The target is an iron ABC transporter ATP-binding protein from Rathayibacter.

Target sequence: MRRPLTLLLVALTATTLAGCSPAADPEPSASGAVSGTPIPLSCEQLVPASALSGLWSGFLPTDDVERTAVSQEIAQYNGLVCGWSDDSGAQLQLAVAHLDPDVIEALKNEFFTTSKAVPTYGEPSQVEGYYQVTEGRGVADAFVGEYWIESSSASFIEPGDPEPIIRSALGALAG

Starting minibinder sequence: MGKDLSPEQDREFREVFADVQKFLLELYKKEGISDEFLLDLLEIAREYVYGQFKKNGGASKEKTEELKEMLEKIVLQ

Backbone model:
């Protein structure tokens, strides 16, 4: 029953095919314009070095990450894309978007149908967390308010691996 | 799984499921169950709630509390 989420997200954000989705079509790129509020925080504010612990303790900021199709779309929504790498060349990225409520709801519905729900990224009444593996990468998605946070890495093996990254970003966005 | 439901039903489903997630997270912390077991119980819970929406168009508070009781029984045995 699972579907590869990356393909659905690309179709949701990059494809405007009328009638391809259920009746509540993501008002999908219907406007065709970039739509999102800029993120008022830097990458270091979202995930400071102190948050990179345990498995992630050797990772340093880098501008040289291989962006996923989703992180490219988030950047087009005035979102922020952050990257880190270690000495071995392993990479970790985090992307954050601030989107209209209807877009957030449509994304939540898609992730809910295609990913494993994860209750430990934040308080479930306020944070919806999701995890899947796509093309050899672990991908975690978290939603709080009008924020969409996605973190991905080939080094994510278990749903708990992204927790420090996701929780740090959630804490920074809350305040 | 949500493809058989309207967008509004999908939203309502996620809200009911968030309530169950909160309950299971509390059990996880209290009883010290593994992460793997917690996630397995969540998938069982998702299928149960989906069944209520498919069958009845929604999940009543009573059925949701019955689910929580069933999950707690599984954890404590």
């Amino acid at each position: 029953m699972r579907r590869p989420l990356t393909l659905l997200l690309v179709a949701l954000t990059a494809t405007t095919l009328a009638g391809c989705s259920p009746a509540a079509d993501p008002e999908p790129s219907a406007s065709g314009a970039v739509s999102g509020t800029p993120i008022p925080l830097s990458c270091e504010q979202l995930v400071p070095a102190s948050a990179l612990s345990g498995l992630w303790s050797g990772f340093l900021p880098t501008d040289d990450v291989e962006r996923t199709a989703v992180s490219q779309e988030i950047a087009q929504y005035n979102g922020l894309v952050c990257g880190w790498s270690d000495d071995s060349g392993a990479q970790l990225q985090l992307a954050v978007a601030h989107l209209d409520p209807d877009v957030i709801e449509a994304l939540k519905n898609e992730f809910f149908t295609t990913s494993k729900a994860v209750p430990t990224y934040g308080e479930p009444s306020q944070v919806e967390g999701y995890y899947q593996v796509t093309e050899g990468r672990g991908v975690a998605d978290a939603f709080v308010g009008e924020y969409w946070i996605e973190s991905s890495s080939a080094s994510f093996i278990e749903p708990g691996d992204p927790e420090p990254i996701i929780r740090s970003a959630l804490g920074a966005l809350a305040g | 799984m949500g493809k058989d439901l309207s967008p509004e039903q999908d939203r309502e489903f996620r809200e009911v499921f968030a309530d169950v997630q909160k309950f299971l997270l509390e059990l996880y912390k209290k009883e010290g169950i593994s992460d793997e077991f917690l996630l397995d119980l969540l998938e069982i819970a998702r299928e149960y709630v989906y069944g209520q929406f498919k069958k009845n168009g929604g999940a009543s508070k009573e059925k949701t509390e019955e689910l929580k009781e069933m999950l707690e029984k599984i954890v404590l045995q």

All structures and binding effects described here are computed, and it would take experiments to confirm them.

Trial 1 makes the replacement Q21K in the binder's first helix, where the glutamine rests against the target's P119 and P124. The variant is predicted to bind much more weakly than the starting design. It has no reliable placement on the target, so the lysine's contacts are unknown. Proline rings offer nothing to balance a charge, which may make a neutral amide easier to accommodate here than a lysine.

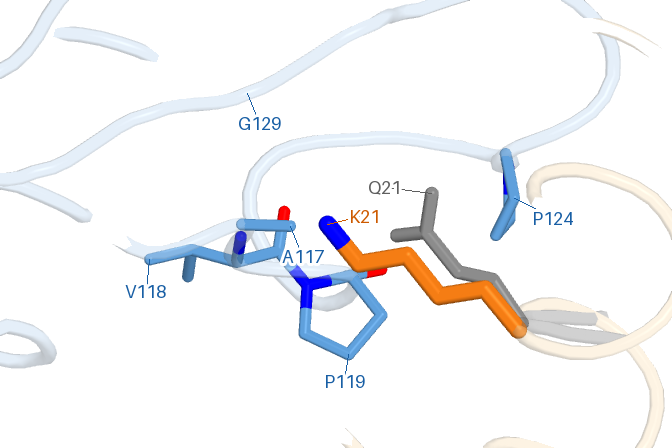
Q21K laid onto the earlier design's pose near target P119 and P124, with the old side chain in gray, the new one in orange and target residues in blue. Throughout, dashed lines are the polar contacts of just the one model drawn; the description keeps to bonds found in a majority of the models.

Trial 2 tests R11L, also in the first helix. This arginine only grazes the target's E105 and N109. The predicted effect is strongly negative, and no dependable bound structure emerges. Such light contacts do not explain so large a loss, although leucine does put a nonpolar group where a charged one lay near polar target residues.

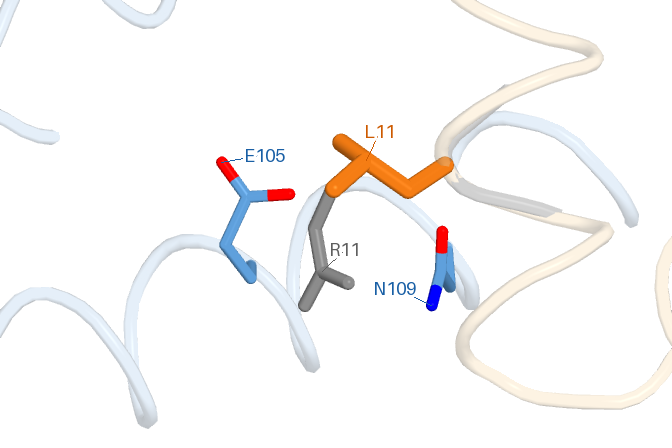
R11L on the earlier design's pose, beside target E105 and N109.

In trial 3, R14Q replaces a first-helix arginine that forms salt bridges with the target's E105 and E128 and a hydrogen bond with N109. It also lies against target F112 and K108, despite sharing the lysine's positive charge. Predicted binding is far weaker, and the binder's position becomes uncertain. Glutamine can still form hydrogen bonds, but it is shorter and neutral, so the loss of the salt bridges is a likely cause.

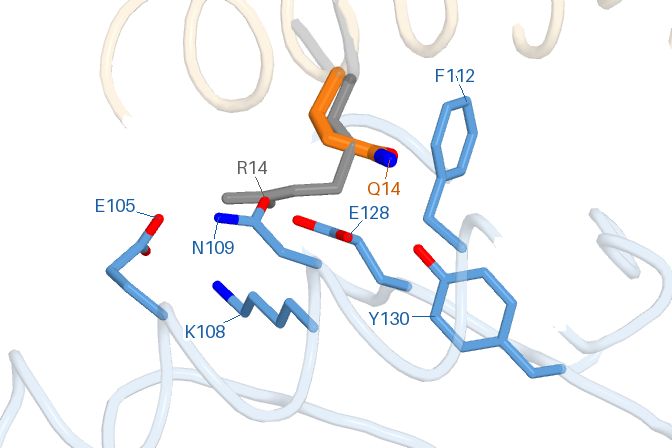
R14Q on the earlier design's pose, among target E105, K108, N109, F112 and E128.

Trial 4 introduces P7I near the start of the first helix, where the proline lightly touches the target's N109. This variant is predicted to bind more weakly. Isoleucine makes a similarly faint contact with N109, so the contacts leave the result unexplained. Proline often suits the first turn of a helix, and a bulky hydrophobic residue may suit this one less well.

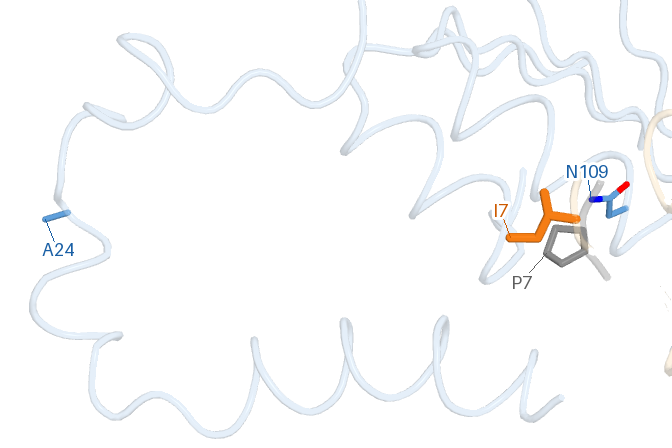
P7I with target A24 and N109.

Trial 5 moves to the second helix with L38F, changing a leucine that sits against the target's P119. The predicted effect is large and negative, with no trustworthy arrangement of the complex. Both side chains are hydrophobic, which points to shape as the problem: a broad, rigid ring may not fit the space that leucine fills.

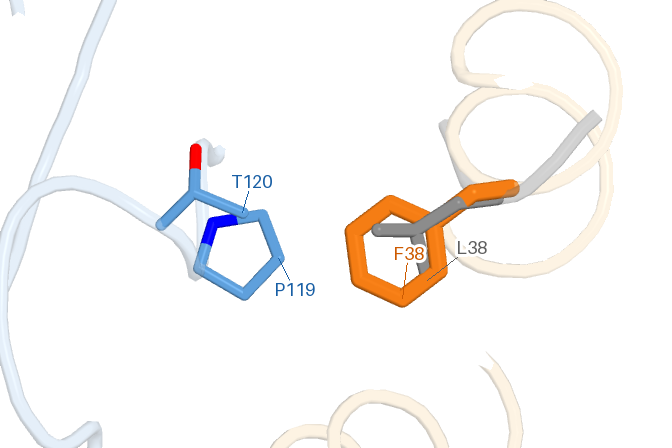
L38F on the earlier design's pose, next to target P119 and T120.

Trial 6, R14V, returns to the arginine that pairs with the target's E105 and E128. The variant is predicted to bind much more weakly and cannot be placed with confidence. Valine has neither the charge nor the reach to engage those glutamates, and its branching close to the backbone may also be unfavorable in a helix.

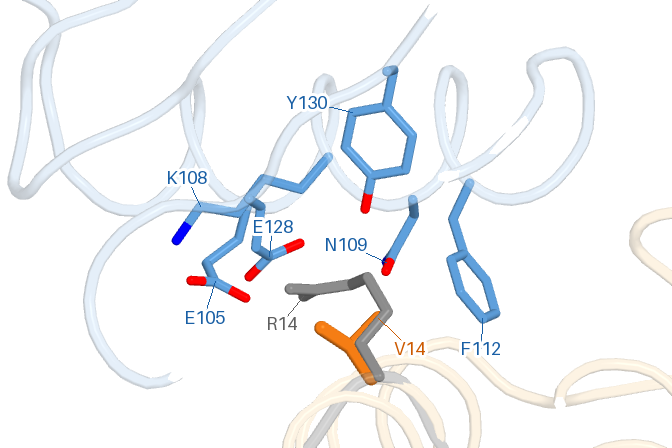
R14V on the earlier design's pose, with target E105, F112 and E128.

Trial 7 makes R11N, at the arginine that skims the target's E105 and N109. Predicted binding falls sharply, and the complex is too uncertain to show new contacts. Since polar asparagine fares as poorly as leucine, hydrophobicity alone cannot account for both results. Each replacement removes a long, positive side chain, so a longer-range attraction to E105 or a role within the binder's own helix is possible.

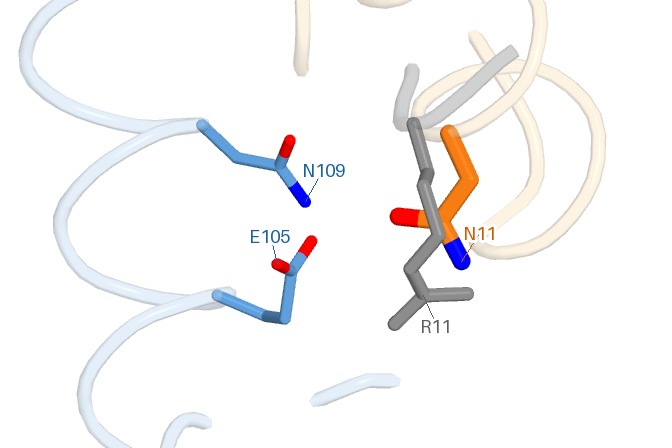
R11N on the earlier design's pose, near target E105 and N109.

In trial 8, A18R changes a first-helix alanine that just reaches the target's P124. The predicted effect is strongly negative. No well-defined pose results, perhaps because the much larger arginine crowds the gap between the helix and the target's loop. The starting design is still the running best.

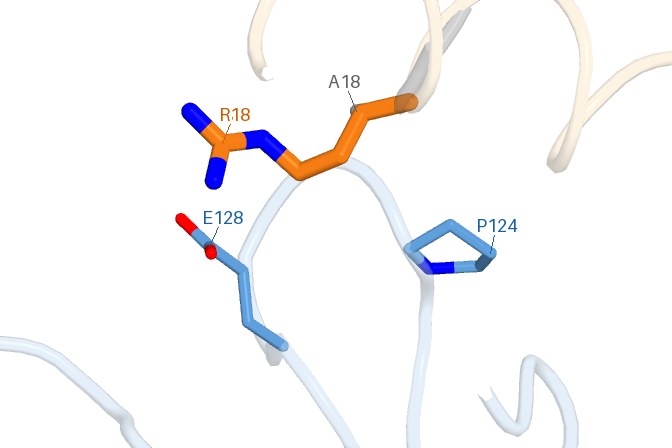
A18R on the earlier design's pose, alongside target P124 and E128.

Trial 9 tests K22S, one turn farther along the same helix, where the lysine brushes the target's E123 and P124. The variant is predicted to bind more tightly, and K22S is carried forward in the running best. Serine makes only slight contact with target P124 and S125, so no strong new interaction explains the gain. The benefit may come from removing a long, flexible side chain that contributes little beside this loop.

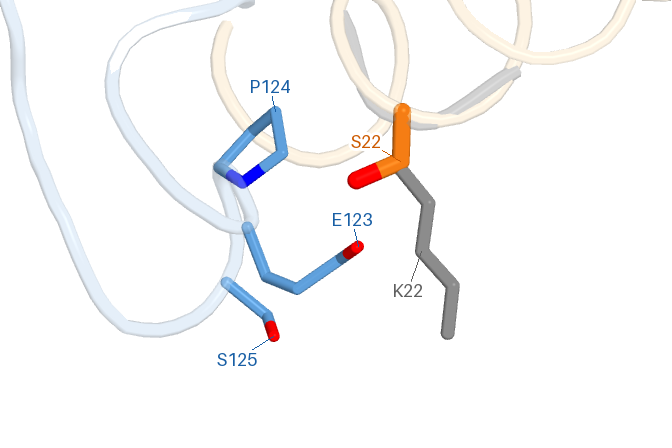
K22S beside target E123, P124 and S125.

Trial 10 applies R14W to the new running best, replacing the arginine that links the target's E105 and E128 and leans on F112. Binding is predicted to be far weaker, and the pose is too doubtful for contacts to be assigned. Tryptophan offers ample surface for packing but no charge. Together with the glutamine and valine results, this suggests that the site needs a positive group on a long, flexible side chain.

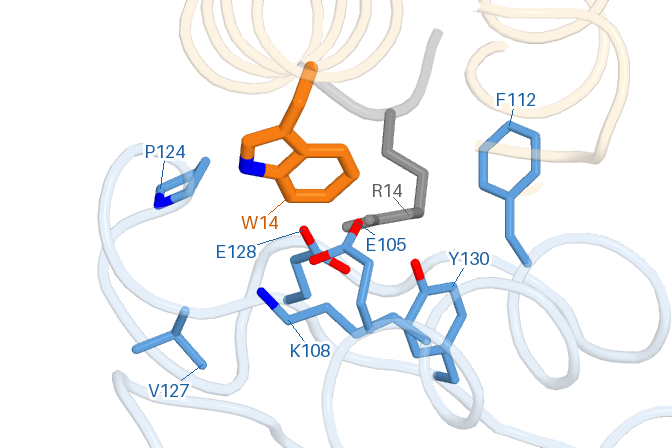
R14W among target E105, K108, F112, E128 and Y130.

Trial 11 makes D35H in the second helix, at an aspartate with no consistent target contact. The predicted effect is large and positive, and D35H joins K22S in the running best. The histidine forms hydrogen bonds with the target's T120 and E163 and nestles against T120 and P159. Its ring can donate a hydrogen bond while presenting a flat face for packing, which probably suits this mixed polar and nonpolar patch. Removing a negative charge near E163 may help as well.

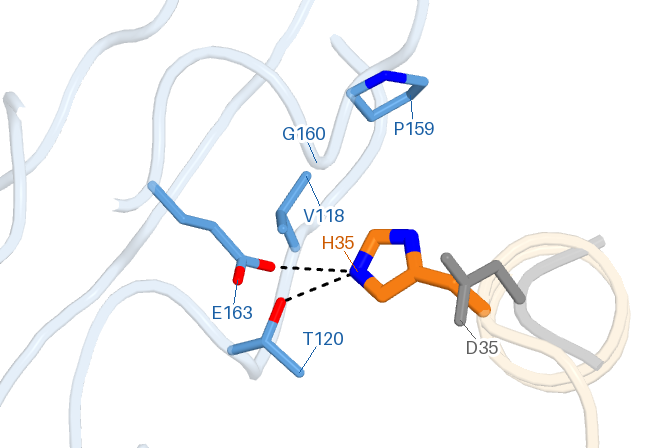
D35H with target T120, P159 and E163.

Trial 12, P7T, revisits the first-helix proline at the edge of the target's N109. Predicted binding is essentially unchanged, and the running best keeps its proline. Threonine also touches N109 only lightly. Being smaller and more polar than isoleucine, it may be better tolerated at this helix end, though the two are tested in different backgrounds.

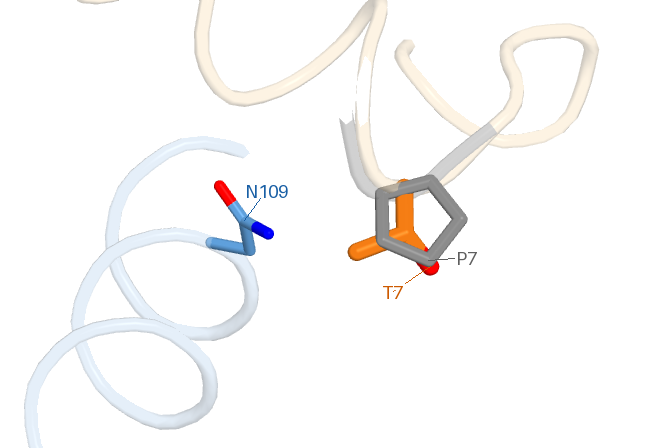
P7T next to target N109.

In trial 13, Q21F replaces the glutamine lying against the target's P119 and P124. The variant is predicted to bind much more weakly, with no settled position on the target. Aromatic rings often pack well against proline, but there may be too little room for one here. With lysine also disfavored, the site seems to prefer glutamine's combination of moderate size and a neutral, polar tip.

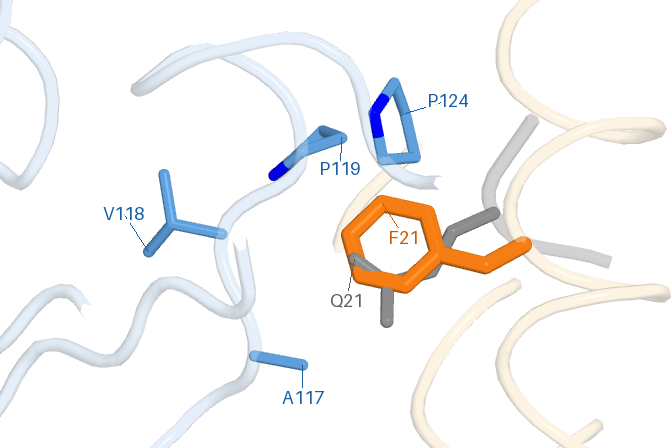
Q21F on the earlier design's pose, near target A117, P119 and P124.

Trial 14 introduces D10I in the first helix, where the aspartate rests on the target's N109. The predicted effect is positive, and the running best becomes D10I/K22S/D35H. Isoleucine keeps the N109 contact and also reaches target T113. At the binder's N-terminus, M1 gains a backbone-to-backbone hydrogen bond with T113, and K3 settles against the same residue. A nonpolar side chain probably covers this part of the target's helix at less cost than aspartate, which must shed tightly held water.

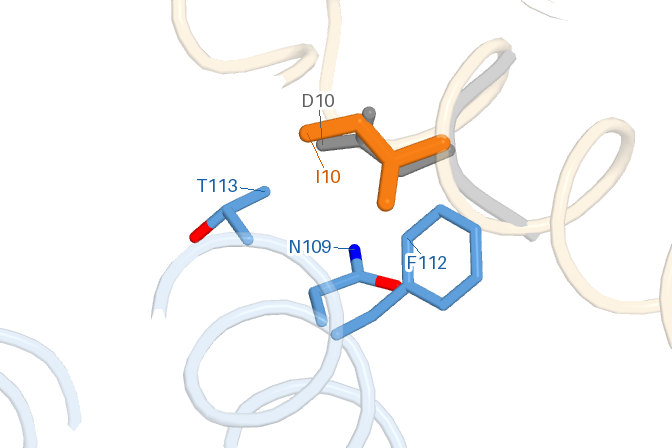
D10I with target N109, F112 and T113.

Trial 15 tests L42V, shortening a second-helix leucine that contacts the target's P119. The predicted effect is neutral, so the leucine stays. Valine touches both A117 and P119 on the target. Elsewhere, binder I10 meets target F112, binder L39 meets target V118, and binder S22 forms a hydrogen bond with target E123, while binder K29 loses its salt bridge to E123. The interface appears to adjust around the smaller residue, with gains and losses roughly cancelling.

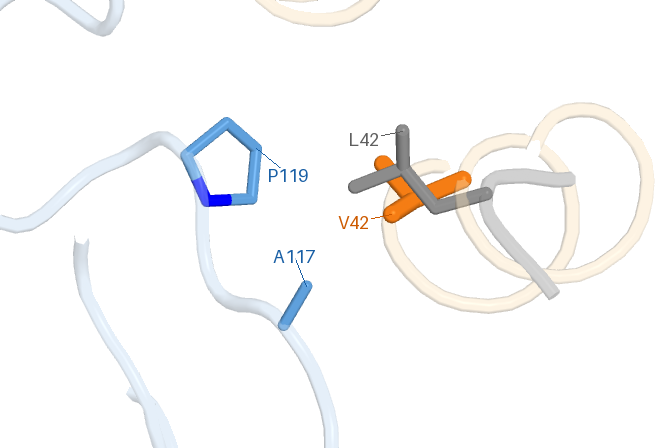
L42V beside target A117 and P119.

Trial 16 makes F17M in the first helix, where the phenylalanine lies against the target's F112 and A117. The variant is predicted to bind about as tightly as the running best and is not carried forward. Methionine retains the contact with F112 but not A117, and binder R46 loses its hydrogen bond to the backbone of target S115. A flexible hydrophobic side chain seems able to do most of the ring's work.

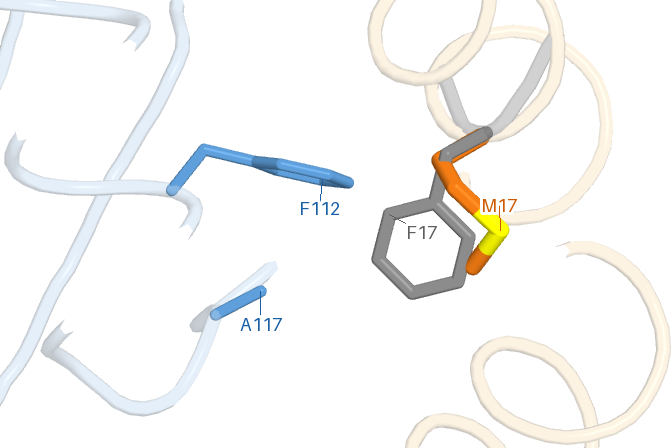
F17M with target F112 and A117.

In trial 17, S22A removes the hydroxyl from the serine that grazes the target's P124 and S125. Predicted binding holds steady, and the serine is retained. Alanine sits more snugly against P124. Their similar performance supports the idea that the earlier gain at this position comes from shedding the lysine, with little owed to the hydroxyl.

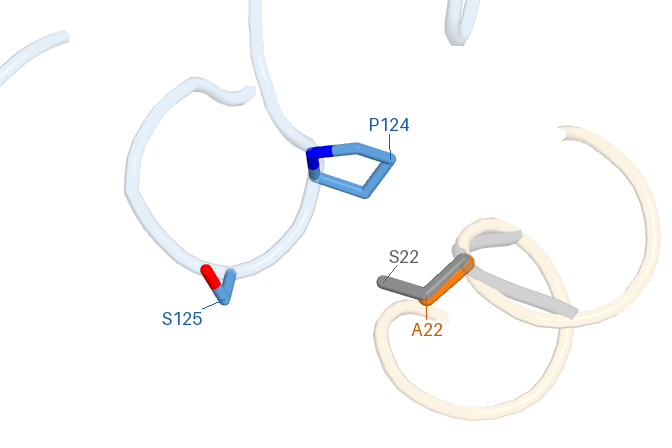
S22A near target P124 and S125.

Trial 18 places G2H in the binder's N-terminal loop, where the glycine makes a glancing contact with the target's T113. There is no appreciable change in predicted binding, and the running best stands. Histidine brushes target F112, while binder K3 loses its contact with T113. The added ring probably finds too little target surface to contribute.

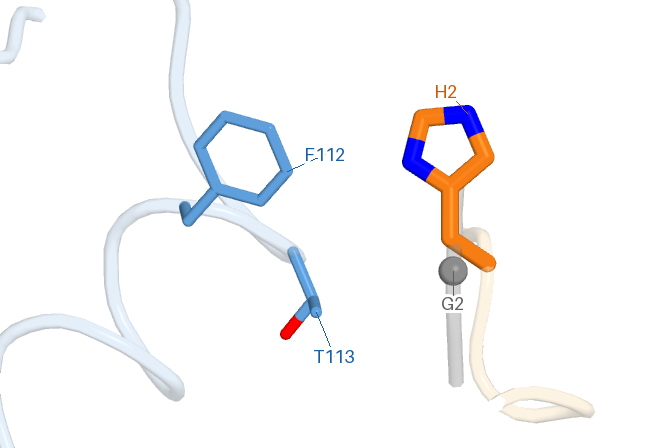
G2H alongside target F112 and T113.

The best design overall is D10I/K22S/D35H, which is predicted to bind much more tightly than the starting design and has a confidently modelled interface.

Final minibinder sequence: MGKDLSPEQIREFREVFADVQSFLLELYKKEGISHEFLLDLLEIAREYVYGQFKKNGGASKEKTEELKEMLEKIVLQ

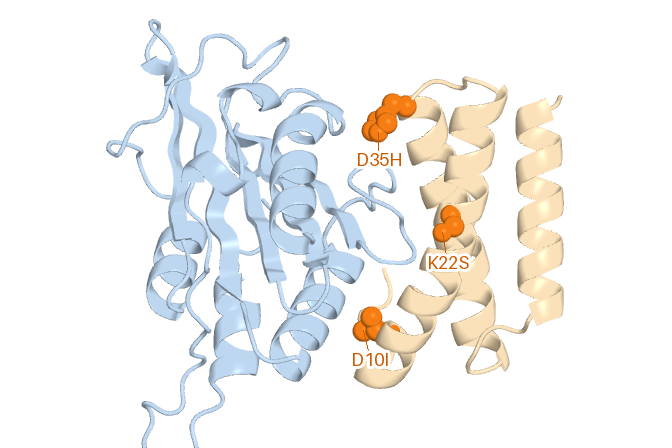
The whole final complex, with the target in pale blue, the binder in pale orange and the side chains of D10I/K22S/D35H as orange spheres.

The predictions favor a binder that engages both the target's helix around F112 and the loop that follows it. On the helix side, they favor arginine at binder position 14, reaching target E105 and E128 while contacting K108, N109 and F112. Binder F13 and F17 provide hydrophobic cover for target F112, with methionine tolerated at 17, and isoleucine is preferred to aspartate at 10, against target N109 and T113. Binder R46 adds modelled hydrogen bonds to the backbone of target F112 and S115, although no trial replaces it.

Along the loop, target P119 and P124 are met by uncharged side chains of moderate size: binder Q21, L25, L38 and L42, with valine an acceptable alternative at 42. A small residue, serine or alanine, is favored at binder position 22. Histidine at 35 gives the largest predicted gain, extending the interface across target T120, P159 and E163.

The predictions argue against giving up the arginine at binder position 14 or 11, placing lysine or phenylalanine at 21, enlarging A18 to arginine or L38 to phenylalanine and, less strongly, putting isoleucine at 7. Light contact alone does not mark a position as free to change, since binder R11 and A18 hardly reach the target and yet every replacement tried there is predicted to weaken binding greatly.